Side-chain swaps in a minibinder against a Parachlamydiaceae thioesterase-domain protein

The target is a protein from Parachlamydiaceae that contains a putative thioesterase domain, and the sequence used here may be just one domain of it.

Target sequence: MEKKVEAYLYAHIPITQAMGIKVELATPQKVILFAPLANNINHKKTVFGGSLHAVATLACWSLLYIHLHNEPFQIVITKSEVSYDAPVSEDFRAECEFPKKEEWDRFIKILKIRGKGRIRLFAKIYQKGKLCVDYHATFAVI

The site is a stretch of helix and the strands beside it, a strongly basic surface rich in arginine. The binder is a helical miniprotein of 76 residues.

Starting binder: MPKTLDELFERFGEGKTAVEAGFEFEDYFWDNMTNEQQDEAEDLILEAAEKGMTARELLEIFHEEFFASGNRIRFR

Predicted structure:
């Protein structure tokens, strides 16, 4: 699954390759995207905030892709918010976990009734056990 | 901005099923709703579909839950 998602990202979102993104884990329950500091460094020798946001977005997007890729749905982000709670100064990982079952089941029911739906997803970036980036977004599935 | 039940029905409910009215209400107010309010609205829409409610019946519930109670939708 990891190589399948990674190939899809590189083919359809080419900047992911320039960012050096690797799909480290891709399961129905969790996605972890790795990215190197070197490709995403700023002048302060920390990770560029735009890259932190992008990799967090893509971790959430990839989780939806895993669940929905066999259907003709489009996955579009409609709103995101991010807190940069501490600087990231190393190679980093964005983690997105499967939402609460109740939230997913509601989303699936609405998708069936309406043909489209919204789902909130969250991603986090840690460095040495410390939460550095706290990300959440609403995705539309059309 | 609709606030009364009659205004909500005029904006969202005329000629519509409960499901259609409920989702149009949610779409209109989405960015003003908390995560909990969004979940509650969606649960109520699904319940309305299951019980065969009218658009007016659902919007009456929405008015009570989101405008007349302490769980009000807020505007910025």

All the structures and binding outcomes described here come from computational prediction, and none has been measured.

At the start, the binder's second helix lays F23, E26, D27 and W30 against the target's I110, R114, R118 and T138. Its third helix, from N35 to L46, faces the target's R106, K109, I110 and R120. Each trial makes one or two swaps in the template, meaning the best design so far, and is judged against it. Swaps always refer to binder residues.

Trial 1 is E42Q+A49H. E42 rests against the target's R106 and I110, while A49 has no lasting contact. The pair makes predicted binding stronger, and the variant becomes the template. Q42 keeps the same neighbours, and H49 now reaches the target's I113. The added packing is a plausible reason, though the loss of charge at 42 comes with it and the two cannot be separated.

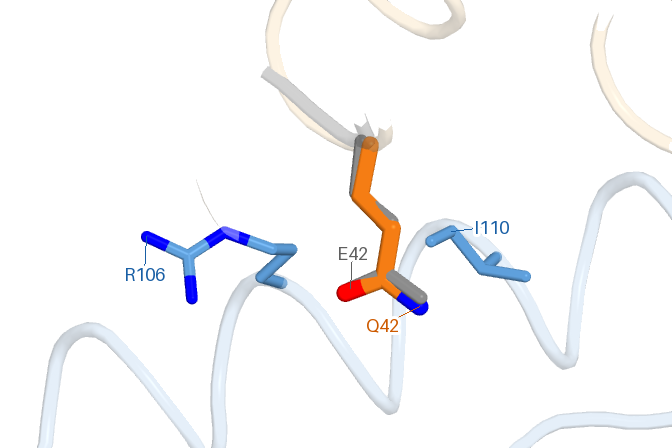
E42Q beside the target's R106 and I110, with the old side chain gray, the new one orange and target residues blue. Each close-up shows one of several predicted models, with close polar atoms joined by dashes; some don't hold up in repeat predictions, and the text doesn't count them.

Trial 2, H49Y, replaces the histidine lying on the target's I113. The predicted effect on binding is neutral, so H49 stays. Tyrosine lies on the same isoleucine, which suggests that either ring covers it about equally well.

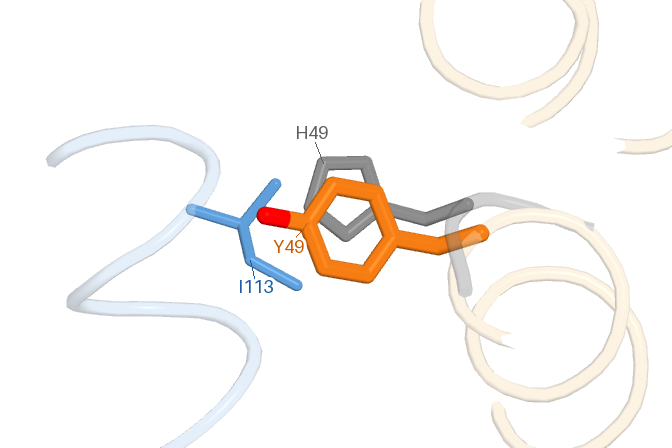
H49Y beside the target's I113.

Trial 3 is P2F+W30R. P2 is in a loop with no steady hold on the target, and W30 leans on the target's R118. Predicted affinity is similar to the template's, and neither swap is kept. F2 finds no partner. R30 still leans on R118 but brings positive charge near both it and the target's R114, and the binder loses its D27 salt bridge to R118 and its Q38 hydrogen bond to the target's R120. That looks costly, and the contacts do not explain why it is tolerated.

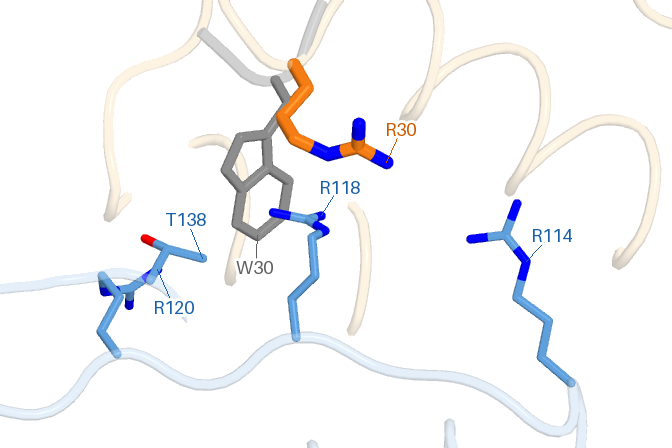
W30R with the target's R114, R118, R120 and T138.

Trial 4, F62L+F75E, changes a phenylalanine in the fourth helix and another in the C-terminal loop, neither in steady contact with the target. The computed verdict is favorable, and both swaps enter the template. The new residues make no steady contact either, so the interface offers no explanation. Altered packing within the binder, or extra negative charge near a basic target, might contribute.

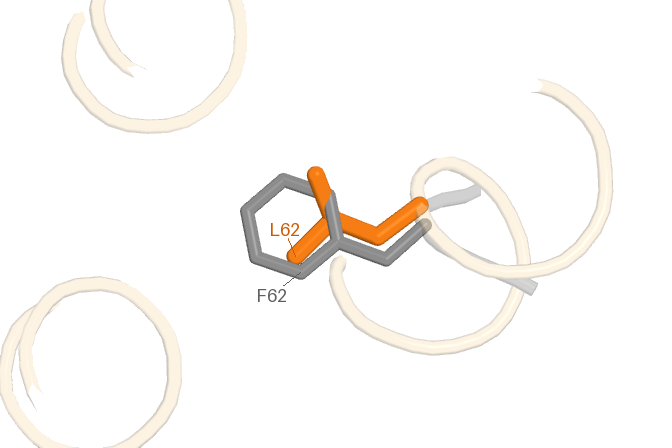
F62L, with no target residue near enough to be drawn.

Trial 5 is N35Q+Q42W. N35 sits against the target's R120, and Q42 against its R106 and I110. The modelled consequence is a large loss of binding, and the template stands. Q35 stays on R120, while W42 extends its reach to the target's R118 and R120. The binder's V19 also meets the target's I113, and E26 gains a salt bridge to the target's R114. One reading is that the bulky indole wedges into the middle of the interface and shifts the binder into a poorer fit, although Q35 may share the blame.

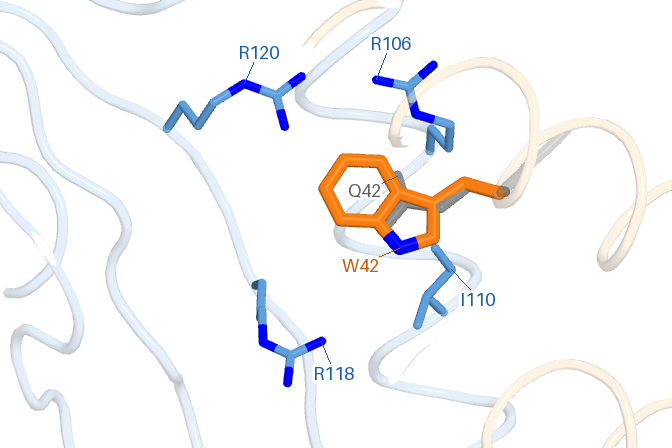
Q42W among the target's R106, I110, R118 and R120.

Trial 6 is F9L+N35P. F9, in the first helix, has no regular target partner, and N35 touches the target's R120. The swaps make predicted binding no different and are set aside. L9 remains out of contact, P35 still touches R120, and the binder's W30 picks up the target's T138. Position 35 lies near the start of its helix, where proline is often easy to accommodate.

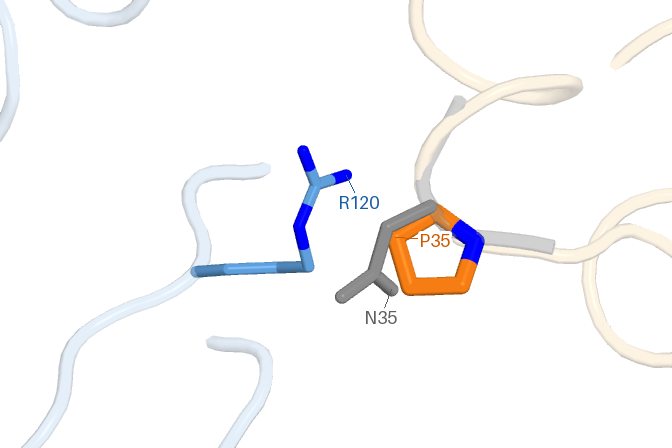
N35P beside the target's R120.

Trial 7, N35Y+D43W, alters the asparagine on the target's R120 and the aspartate that forms a salt bridge with its R106. The effect on modelled binding is neutral, leaving the template as it is. Y35 lies against the target's R120 and H136 and hydrogen bonds to its E81 and H136, while W43 lies on its E102 and R106. The binder's D39 and Q42 gain hydrogen bonds to R106, the former through backbone, and its E50 pairs with the target's K109. The salt bridge at 43 and the Q38 hydrogen bond are gone, so gains and losses may cancel.

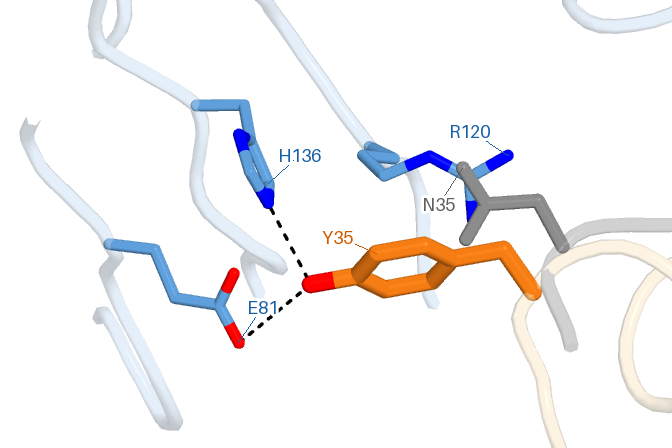
N35Y with the target's E81, R120 and H136.

Trial 8 is N35P alone, again replacing the asparagine against the target's R120. Expected affinity is about level with the template's, and N35 is retained. Proline keeps the contact, and the binder's W30 again reaches the target's T138. This suggests that position 35 does not need its amide.

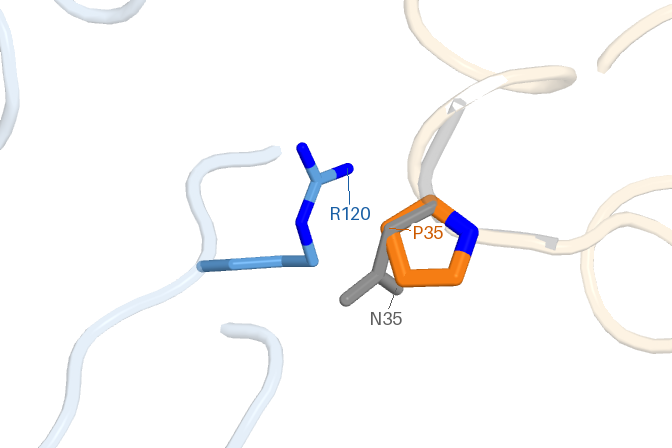
N35P as a single swap, with the target's R120.

Trial 9, F9L+T17S, involves a first-helix residue and a loop residue, neither of which engages the target. The prediction comes out neutral, and neither swap goes forward. L9 and S17 also make no steady contact, as one might expect of mild changes outside the interface.

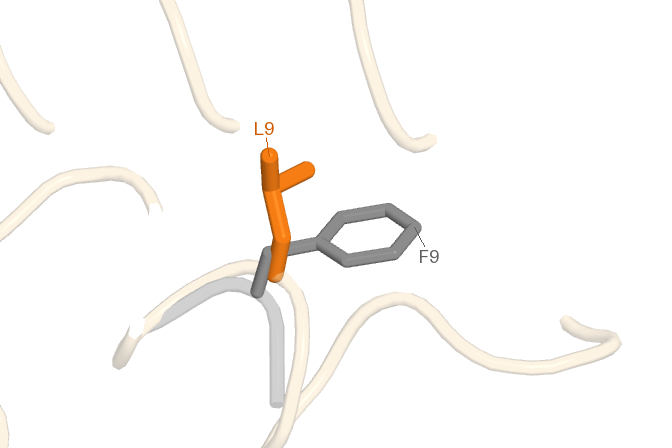
F9L, with no target residue within drawing range.

Trial 10 is N35W+Q42Y, at the positions touching the target's R120 and its R106 and I110, respectively. The result is a predicted loss of binding, and the pair is dropped. W35 spreads over the target's R120, F122 and H136, Y42 keeps the glutamine's neighbours, and the binder's E26 loses its salt bridge to the target's R118. Both variants with an aromatic ring at 42 fare badly, whereas 35 has accepted quite different shapes. That points to crowding at 42, though neither trial isolates it.

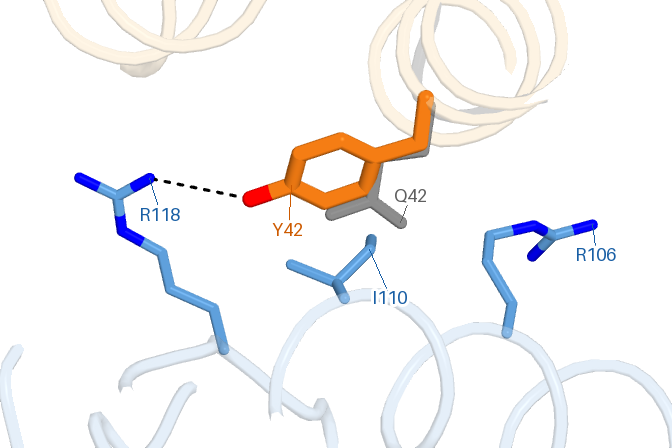
Q42Y with the target's R106, I110 and R118.

Trial 11, Q38M, replaces the glutamine that hydrogen bonds to the target's R120. It makes predicted binding much weaker, so Q38 stays. Methionine only grazes R120, and the salt bridge from the binder's E26 to the target's R118 is lost too. Methionine is of similar size but has no amide oxygen to offer the arginine, which is probably part of the reason. The same hydrogen bond disappears without penalty in trials 3 and 7, however, so having a polar glutamine here may matter beyond that one bond.

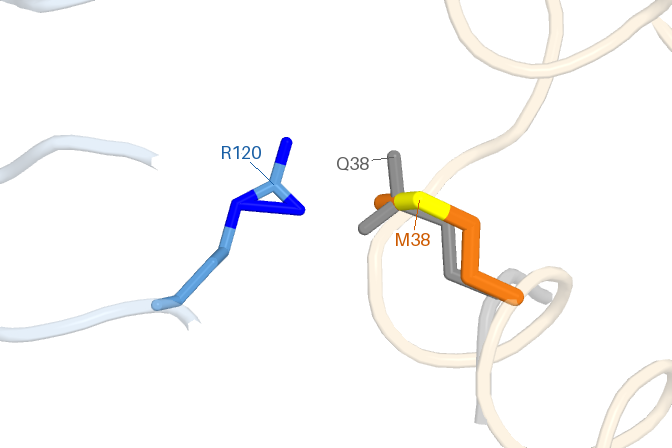
Q38M beside the target's R120.

Trial 12 is Q42E+H49A, which restores the starting residues where Q42 touches the target's R106 and I110 and H49 touches its I113. The computed effect on binding is negative, and the template keeps Q42 and H49. E42 has the same neighbours and the binder's W30 gains the target's T138, but A49 no longer reaches I113. This agrees with trial 1, again without dividing the credit.

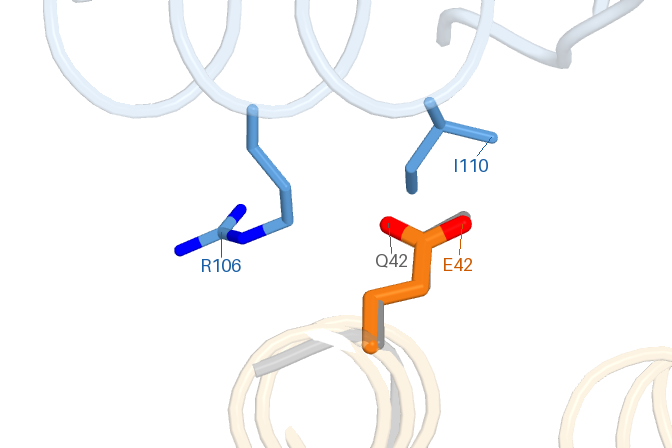
Q42E beside the target's R106 and I110.

Trial 13 is F23I+L46Y. In the template, F23 covers the target's I110 and R114, and L46 covers its R106, K109 and I110. Predicted affinity is far lower, and the variant is discarded. The binder can no longer be placed reliably on the target, so there are no new contacts to read. F23 and L46 converge on I110 from different helices, and a smaller, branched residue on one side with a larger ring on the other likely spoils that hydrophobic fit. Either swap could be responsible.

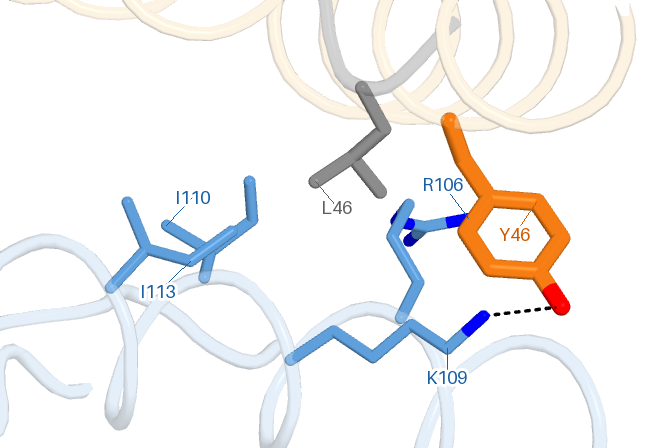
L46Y with the target's R106, K109, I110 and I113.

Trial 14, D43E, lengthens the acid that pairs with the target's R106. The call on predicted binding is neutral, and D43 remains. E43 keeps the salt bridge and also rests against the arginine, to which the binder's Q42 gains a hydrogen bond. The flexible arginine can presumably meet a carboxylate at either distance.

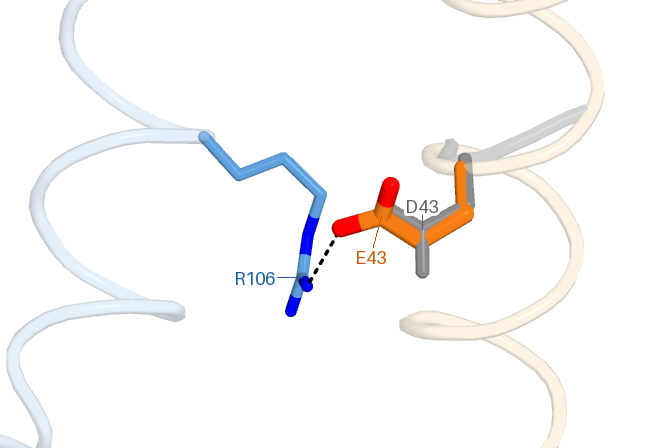
D43E beside the target's R106.

Trial 15, N35D+D43E, changes the asparagine on the target's R120 along with the aspartate paired to its R106. The models show no real difference in binding, and the template is unchanged. D35 adds a salt bridge to R120, and the binder's E43 and Q42 behave as in trial 14. The new ion pair may earn little more than it costs to pull water away from the charges.

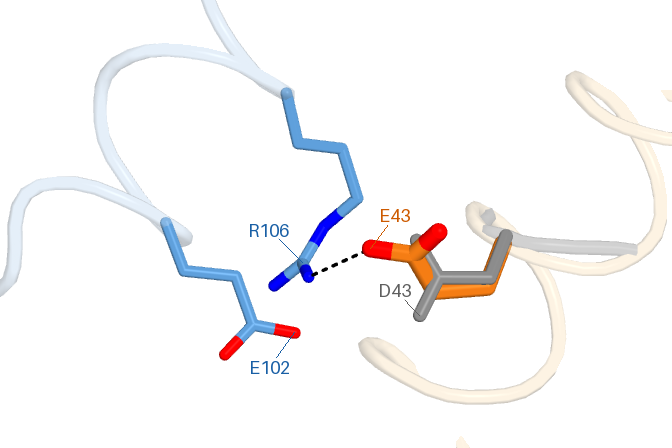
D43E with the target's E102 and R106.

Trial 16, E26L, replaces the second-helix glutamate that forms a salt bridge with the target's R118. The swap makes predicted binding stronger and joins the template. L26 only brushes R118, so the contacts do not account for the gain. The binder's D27 already pairs with that arginine, which may make a neighbouring acid dispensable, and leucine may steady the helix. The result also makes the lost E26 bridge a doubtful explanation for trials 10 and 11.

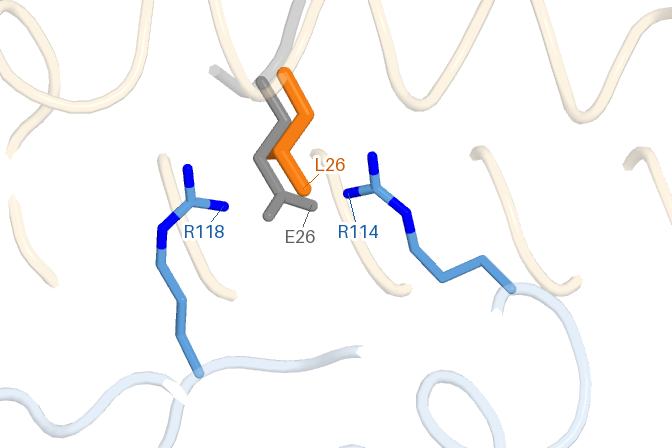
E26L with the target's R114 and R118.

The best design overall carries E26L+E42Q+A49H+F62L+F75E. Its predicted binding is far better than the starting design's, and its interface is modelled with confidence.

Final binder: MPKTLDELFERFGEGKTAVEAGFEFLDYFWDNMTNEQQDEAQDLILEAHEKGMTARELLEILHEEFFASGNRIRER

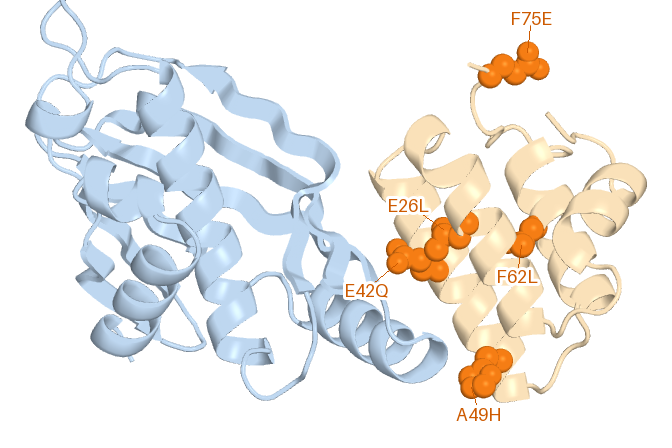
The whole final complex, with the target pale blue, the binder pale orange and the side chains that differ from the start as orange spheres.

The predictions favor a binder that covers the isoleucines of the target helix and meets the surrounding arginines with acids and amides. The binder's F23 and L46 enclose the target's I110 and are best left as they are. Q38, facing the target's R120, has the clearest individual support, since swapping it alone for methionine is very costly. Glutamine at 42 is favored together with a ring at 49, histidine or tyrosine, over the target's I113. The acids D27, D39 and D43 pair with the target's R114, R118, R106 and R120, although the first two are untested and 43 also accepts glutamate or, alongside N35Y, tryptophan.

Position 35 appears permissive, and W30 can give way to arginine, alongside P2F, without a clear penalty. Leucine is preferred to glutamate at 26, and F62L+F75E helps without steady target contact. The predictions argue against methionine at 38, against F23I+L46Y and probably against large aromatic residues at 42. They also give no reason to add contacts for their own sake, since even on this basic surface an extra salt bridge need not improve predicted binding.